Antibody mutations at the surface of ribosomal protein uL18

The target is uL18, a protein of the large ribosomal subunit of Mycoplasma pneumoniae. The site we are looking at covers the lysine-rich end of a helix, the loop that follows it, and neighbouring strands and loops. Every structure and effect here is predicted, and none comes from a binding measurement.

Here is the target sequence: MKTRTEQRRLRHKRIVKKIRATNHDNRVVLMVIKSLNHISVQAWDFSQNIVLASSSSLALKLKNGNKDNAKLVGQDIADKLVKLKLTNVVFDTGGSKYHGRIAALAEAARERGLNF

Our starting binder is an antibody Fv: VH: QVQLVESGGGVVRPGRSLRLSCAASGFTDTLYIDNWVRQAPGKGLEWVAYIVNIGSIKYYRDSVKGRFTISRDDSKNTLYLQMNSLRTEDTAVYYCARNSFFWDDGPLYLSGMAVWGLGTTVTVSS VL: DIVMTQSPLSLSVTPGEPASISCRSSQSLLGSTGDTLLDWYLQKPGHSPQLLIYLLSNRASGVPDRFSGSGSGTEYTLKISRVEAEDVGVYYCMQSYGQSWTFGQGTKLEIK

The predicted pose of the binder on its target:
Amino acid sequence: MKTRTEQRRLRHKRIVKKIRATNHDNRVVLMVIKSLNHISVQAWDFSQNIVLASSSSLALKLKNGNKDNAKLVGQDIADKLVKLKLTNVVFDTGGSKYHGRIAALAEAARERGLNF
Amino acid sequence: QVQLVESGGGVVRPGRSLRLSCAASGFTDTLYIDNWVRQAPGKGLEWVAYIVNIGSIKYYRDSVKGRFTISRDDSKNTLYLQMNSLRTEDTAVYYCARNSFFWDDGPLYLSGMAVWGLGTTVTVSS
Amino acid sequence: DIVMTQSPLSLSVTPGEPASISCRSSQSLLGSTGDTLLDWYLQKPGHSPQLLIYLLSNRASGVPDRFSGSGSGTEYTLKISRVEAEDVGVYYCMQSYGQSWTFGQGTKLEIK
């Protein structure tokens, strides 16, 4: 039986594979990375395999990656992408469920001008 | 060596349509923004629309929304402006122009419109 | 839309003397990374516009160092330390902060 970490990685591989197969207009991919203490997000151009922008509760010098701080991370990555005019995105939960901290990040990013 | 060349301007009556083209050559960038900017006779510059080359991202000035459509054909490396329901106030020289993205010692950032075409003239009159 | 207001609208300068053109925005153009999304363009008579300054203070390639941009808050300034004959034309500020981009009205620079 696979561990929770292995199951999450397999789900994430499926998500990335689906995005690569369906993202025909090459929207920026927001990939969420969460840990026990912090939350991060990377904005990818999958066609070039490069990170265009990133944010994290660590980079923002926040105490932790709780739900309130996840909103700040969502706001920050959205502000960076809006400045770059890269406002249409695909949201990748990193293999985790869409709730809690991840949902807070996503909702804040959408509220700040990202379309997904 | 980079170049943008507009075409498709002309004289038309109000309510008609025109399609402008802008052929790009010599560029190696894989991420950029293409713009239409216009200038009415004796007037200043007026931004019309932009399109980002990824993500299906387009924006328009309010006075042209619903009438104008910006698009790209990547196989021809050509930018278009479809102008419908033309009005006399749309009379202008239309320029295409390109912003590039670049890295410095830090984050990615967007330049200004560093490359411009020579313009194509659109005249809308009765 | 963000309104960009230039002053003066016309400027006549003796060659070799400095010139200063002001631009004001109806709201802050400061982005999250600390960049100010304000560009300057010159349109010489009979020519297409050309980029002079991007992101408030960065000179575009080939632009002489006598051109400089600065600003704070909603006030921005283009300075030419010593005006030359080839500097004649109309200068525009432009904001790219909003979804709709807007130019100022232009400042015509002439030589006395």
């Amino acid at each position: 039986m696979k561990t929770r970490t292995e199951q999450r990685r397999l789900r994430h591989k499926r998500i990335v594979k689906k995005i690569r197969a369906t993202n025909h207009d090459n929207r920026v991919v927001l990939m969420v990375i969460k840990s026990l203490n912090h939350i991060s997000v990377q904005a990818w151009d999958f066609s070039q395999n490069i990170v265009l922008a990133s944010s994290s509760s660590l980079a923002l010098k926040l105490k932790n990656g709780n739900k309130d701080n996840a909103k700040l991370v969502g706001q920050d990555i959205a502000d960076k992408l809006v400045k770059l005019k890269l406002t249409n995105v695909v949201f990748d939960t990193g293999g985790s469920k869409y709730h809690g901290r991840i949902a807070a990040l996503a909702e804040a990013a959408r509220e700040r001008g990202l379309n997904f | 060596q980079v170049q943008l060349v507009e075409s498709g301007g002309g004289v038309v009556r109000p309510g008609r349509s025109l399609r402008l083209s802008c052929a790009a050559s010599g560029f190696t960038d894989t991420l950029y923004i293409d713009n239409w900017v216009r200038q009415a006779p004796g007037k200043g510059l007026e931004w019309v629309a932009y399109i980002v080359n990824i993500g299906s991202i387009k924006y328009y000035r309010d006075s042209v929304k619903g009438r104008f459509t910006i698009s790209r054909d990547d196989s021809k490396n050509t930018l278009y402006l479809q102008m419908n329901s033309l009005r006399t106030e749309d009379t202008a020289v239309y320029y295409c122009a390109r912003n590039s993205f670049f890295w410095d010692d830090g984050p990615l950032y967007l330049s200004g419109m560093a490359v411009w075409g020579l313009g194509t003239t659109v005249t809308v009159s009765s | 839309d963000i309104v960009m207001t230039q002053s003066p609208l016309s400027l006549s300068v003796t060659p070799g003397e400095p010139a200063s053109i002001s631009c004001r925005s109806s709201q802050s153009l400061l982005g999250s990374t600390g960049d100010t999304l304000l560009d300057w363009y010159l349109q010489k008579p009979g020519h297409s516009p050309q980029l002079l300054i991007y992101l408030l203070s960065n000179r575009a390639s080939g632009v002489p160092d006598r051109f400089s941009g600065s600003g704070s808050g909603t006030e921005y300034t283009l300075k030419i330390s010593r005006v030359e004959a080839e500097d004649v034309g109309v200068y525009y500020c432009m904001q790219s902060y909003g979804q709709s981009w807007t130019f100022g009205q232009g400042t015509k620079l002439e030589i006395k």

Numbering runs sequentially along each chain. Antibody residues carry HC or LC, for heavy or light chain, and unprefixed residues belong to the target. At the start, the heavy chain covers Leu52, Leu84 and Leu86, the light chain meets the helix at Asp79, Lys80 and Lys83, and both gather around Lys85.

We begin with HC I54S/W103H. HC Ile54, in CDR-H2, rests against Asn26 and Leu86, while HC Trp103, in CDR-H3, lies on Leu52. Predicted affinity is about the same, so we keep the starting design. The serine hydrogen-bonds to the Asn26 backbone, and the histidine only grazes the Leu52 strand. New contacts, including HC Leu31 on Leu52, may offset the lost packing.

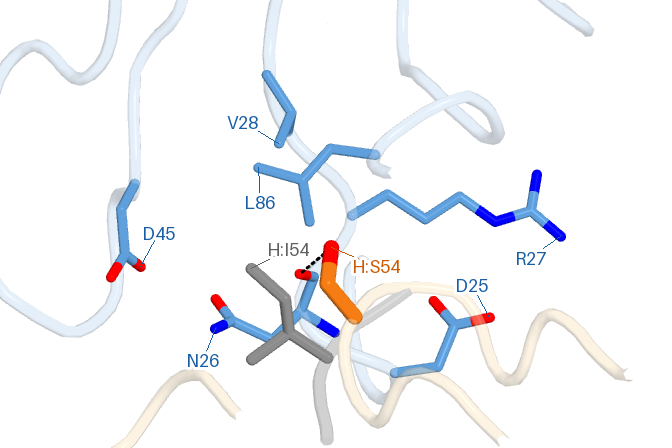
HC I54S is shown near Asn26 and Leu86, with the old side chain gray, the new one orange and target residues blue. Throughout, dashed lines are the polar contacts of just the one model drawn; only those that persist from model to model count as bonds in the text.

Round two is HC I57H/LC S32D. HC Ile57, in CDR-H2, contacts Leu86 and Asn88, and LC Ser32, in CDR-L1, touches Asp79. The pair ties with the start in silico and is set aside. The histidine bonds to the backbone of Thr87 and Asn88, and the aspartate forms a salt bridge with Lys83. It also sits near Asp76, where repulsion may cancel those gains.

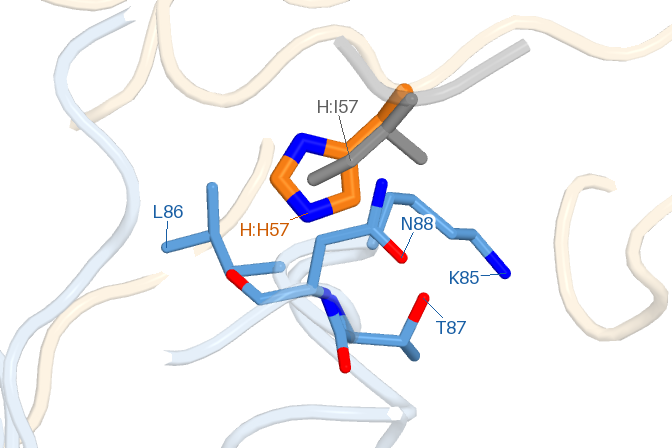
HC I57H appears beside Leu86, Thr87 and Asn88.

Next comes HC S56G/F101Y. HC Ser56 hydrogen-bonds to Asp25 and, through its backbone, to Asn88; HC Phe101, in CDR-H3, leans on Leu84. This variant is a better predicted binder and becomes the running best. The tyrosine keeps the packing, reaches Leu86 and bonds to the Leu84 backbone, while the glycine retains only the Asn88 bond. Adding a hydroxyl to a well-placed ring plausibly helps, though glycine's flexibility could also contribute.

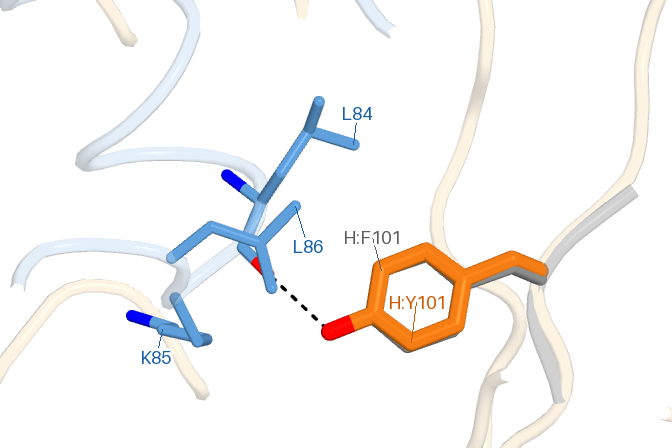
HC F101Y is drawn with Leu84, Lys85 and Leu86.

In round four we have HC L108A/LC W101N. HC Leu108, in CDR-H3, spans Leu52 and Leu84, and LC Trp101, in CDR-L3, lies against Lys85. Predicted affinity is far lower, and the pair is dropped. The alanine still touches Leu84 but misses Leu52, and the asparagine makes no stable contact. Losing two large nonpolar surfaces probably outweighs the hydrogen bonds that appear.

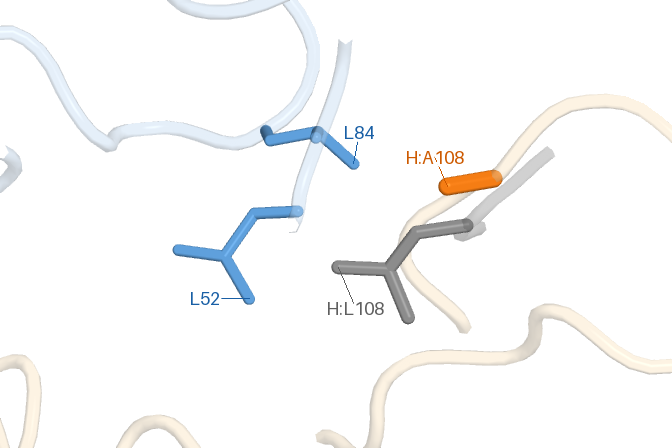
HC L108A is shown with Leu52 and Leu84.

Now consider HC T30V/LC S96D. HC Thr30, in CDR-H1, touches Gln48, and LC Ser96, in CDR-L3, offers Lys85 a backbone hydrogen bond. Predicted affinity hardly moves, and the running best stands. Both contacts survive, presumably because valine matches threonine in shape and a backbone bond needs no particular side chain.

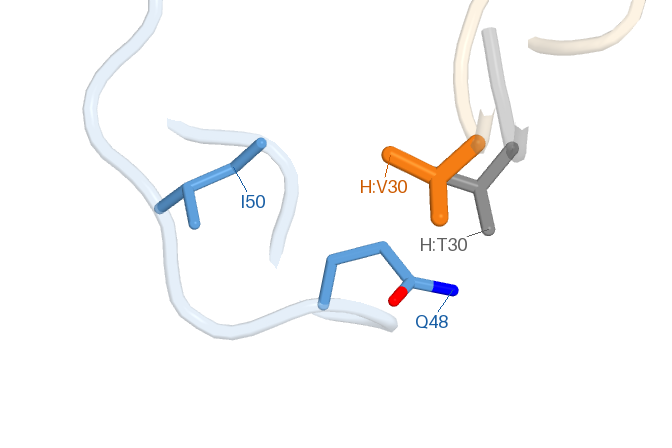
HC T30V appears near Gln48 and Ile50.

Round six brings HC G55N/LC D35W. The backbone of HC Gly55 bonds to Asp25 and Asn88, and LC Asp35, in CDR-L1, forms a salt bridge with Lys83. The variant underperforms in silico by a wide margin and is discarded. It cannot be placed reliably on the target, so we have no new contacts to read. Crowding at the glycine, or bulk replacing a complementary charge, could be responsible.

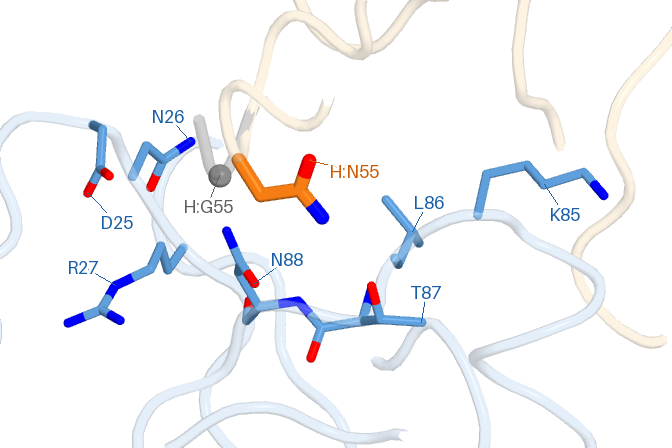
HC G55N is drawn with Asp25, Asn26 and Asn88.

We turn to HC Y50D/I54L, both in CDR-H2. HC Tyr50 flanks Lys85, and HC Ile54 sits on Asn26 and Leu86. The result is a poorer predicted binder, which we leave behind. Yet the aspartate gains a salt bridge to Lys85, and the leucine adds Val28. The contacts explain little, though burying a charge may be costly, and HC Gly55 loses its Asn88 bond.

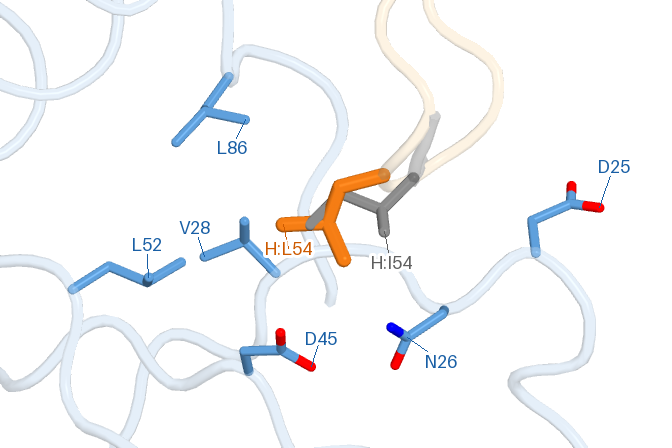
HC I54L is shown among Asn26, Val28 and Leu86.

Round eight is HC I57T/LC W101Y, replacing the isoleucine on Leu86 and Asn88 and the tryptophan on Lys85. Predicted affinity is lower, so neither mutation stays. The threonine only brushes the target loop, while the tyrosine still meets Lys85. Both side chains are smaller, and reduced nonpolar coverage at either might account for the decline.

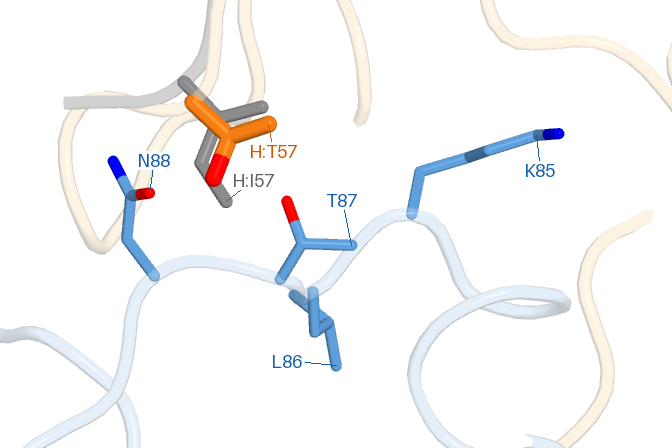
HC I57T appears beside the loop from Lys85 to Asn88.

With HC W103I/LC W101N, we replace the tryptophans on Leu52 and Lys85, respectively. This pair underperforms the running best in silico and is not kept. The isoleucine finds no lasting contact, and the asparagine scarcely reaches Lys85. Each variant lacking LC Trp101 has fallen behind, suggesting that its broad ring suits lysine's long side chain, although it never changes alone.

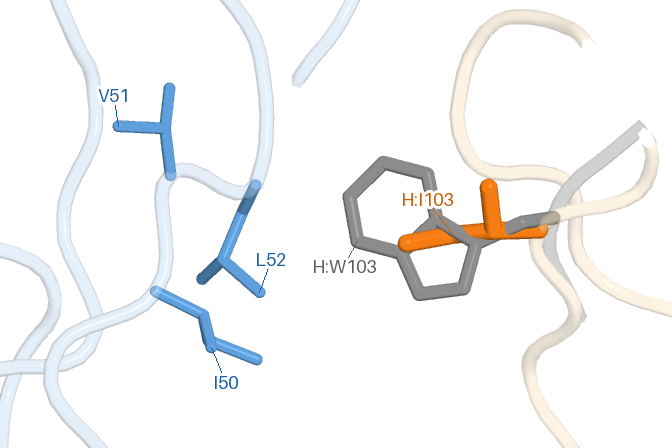
HC W103I is drawn with Ile50, Val51 and Leu52.

Round ten combines HC I57T/W103F, where the isoleucine touches Leu86 and Asn88 and the tryptophan covers Leu52. It is a poorer predicted binder, and the running best holds. The phenylalanine contacts Ile50 and Leu52, and the threonine trades its packing for a hydrogen bond to Asn88. Losses elsewhere, including HC Leu110 on Leu84, may contribute.

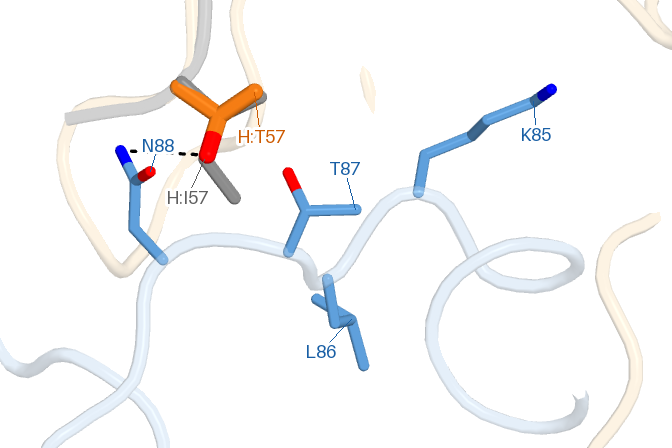
HC I57T is shown near Leu86 and Asn88.

Next is LC T33E/L37D, in CDR-L1. LC Thr33 touches Lys80 and Lys83 and hydrogen-bonds to the latter, which LC Leu37 hardly reaches. Predicted affinity is slightly higher, making this the running best. The aspartate forms a salt bridge with Lys83, whereas the glutamate merely skims Lys80. Extra negative charge beside these lysines may help, but we cannot separate the two mutations.

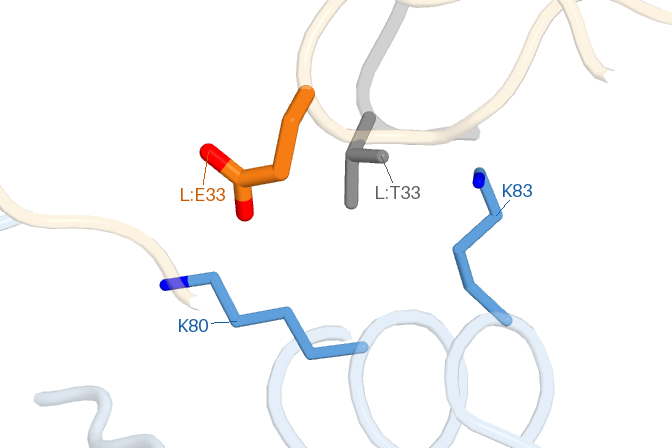
LC T33E appears with Lys80 and Lys83.

Round twelve applies LC E33T/S96T. LC Glu33 is in marginal contact with Lys80, and the LC Ser96 backbone bonds to Lys85. The variant comes out about level in silico and is not adopted. The restored threonine settles against Lys80, and the backbone bond persists. LC Asp35 loses its salt bridge as LC Ser32 gains contact with Asp79, perhaps an even trade.

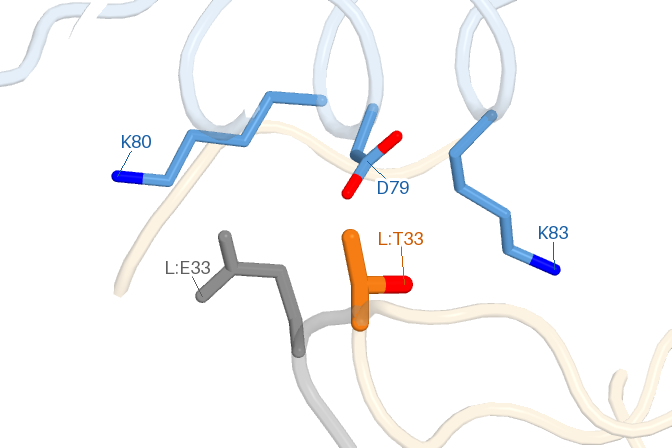
LC E33T is drawn beside Asp79, Lys80 and Lys83.

Then we have HC P107E/LC E33T. HC Pro107, in CDR-H3, has no consistent target contact, and LC Glu33 just grazes Lys80. This variant slightly outperforms the running best in silico and replaces it. The threonine lies against Asp79, Lys80 and Lys83, although LC Asp37 loses its salt bridge. HC Glu107 makes no stable contact either. It might act through loop flexibility or long-range attraction, but the contacts leave the cause open.

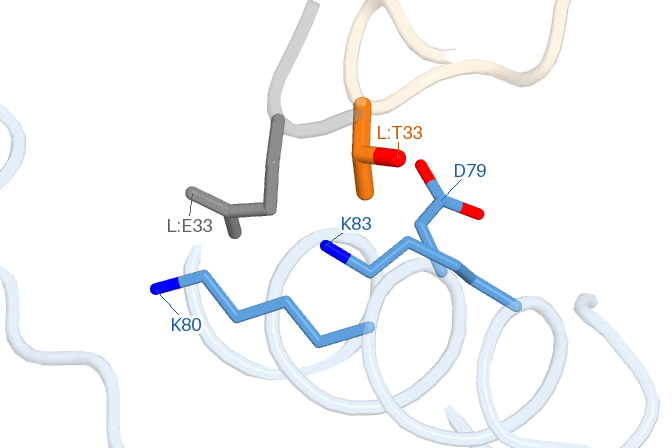
LC E33T is shown along the helix at Asp79, Lys80 and Lys83.

Round fourteen is HC I57T/LC Y97F. HC Ile57 rests on Leu86 and Asn88, and LC Tyr97, in CDR-L3, bonds to Lys85 through its backbone. Predicted affinity is essentially unchanged, so the running best stays. Phenylalanine preserves that bond, which needs no hydroxyl. The threonine makes only glancing contact, possibly offset by HC Tyr50 and HC Val52 closing on Lys85.

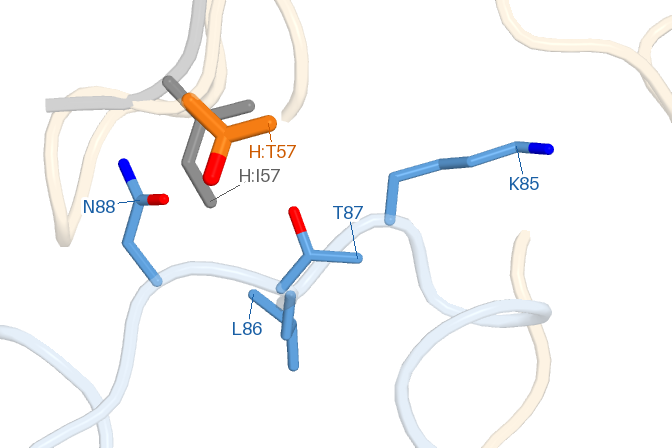
HC I57T appears with Lys85, Thr87 and Asn88.

We return to HC I57T/W103F on the current running best, again altering the contacts with Leu86, Asn88 and Leu52. It is a comparable predicted binder and is not carried forward. Both new side chains touch only lightly, while packing on Lys85 grows and LC Asp37 regains its salt bridge. The same pair underperforms in round ten, so its cost seems to depend on the surrounding sequence.

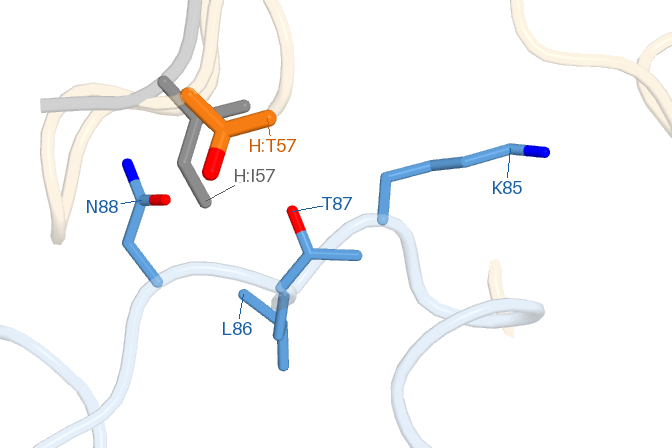
HC I57T is drawn against the loop spanning Lys85 to Asn88.

The overall best comes from round thirteen and carries HC S56G/F101Y/P107E and LC L37D. It is a far better predicted binder than the start, with a confidently modelled interface.

Its sequence is: VH: QVQLVESGGGVVRPGRSLRLSCAASGFTDTLYIDNWVRQAPGKGLEWVAYIVNIGGIKYYRDSVKGRFTISRDDSKNTLYLQMNSLRTEDTAVYYCARNSYFWDDGELYLSGMAVWGLGTTVTVSS VL: DIVMTQSPLSLSVTPGEPASISCRSSQSLLGSTGDTDLDWYLQKPGHSPQLLIYLLSNRASGVPDRFSGSGSGTEYTLKISRVEAEDVGVYYCMQSYGQSWTFGQGTKLEIK

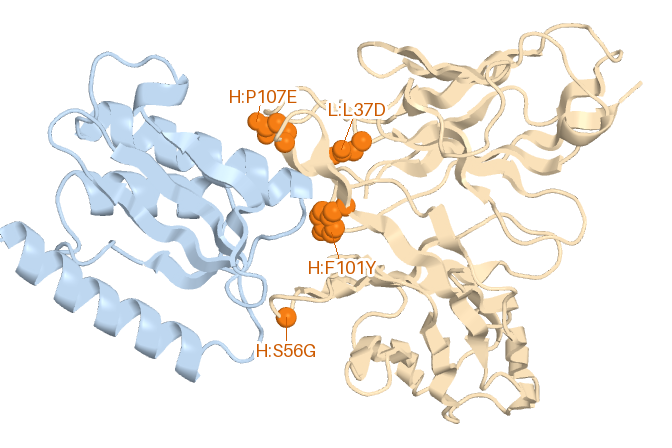
The whole complex shows the target in pale blue and the binder in pale orange, with side chains that differ from the start as orange spheres.

So what does this target want? The predictions favor nonpolar coverage of its leucines: HC Trp103 and HC Leu108 on Leu52, HC Ile54 and HC Ile57 on Leu86, and HC Tyr101 on Leu84, where it also bonds to the backbone. They favor glycine at HC 55, close to Asp25 and Asn88. Around Lys85 they favor the large ring of LC Trp101 and backbone bonds from LC 96 and LC 97, whose side chains can vary. Near Lys83 they favor acidic residues, as at LC 35 and LC 37.

Because the mutations come in pairs, these assignments remain inferences, and HC 54, HC 57 and HC 103 sometimes tolerate smaller residues. The clearest predicted warnings are against shrinking HC Leu108 and LC Trp101 together, and against adding bulk at HC Gly55 and LC Asp35 together. A new salt bridge or hydrogen bond does not by itself promise higher predicted affinity.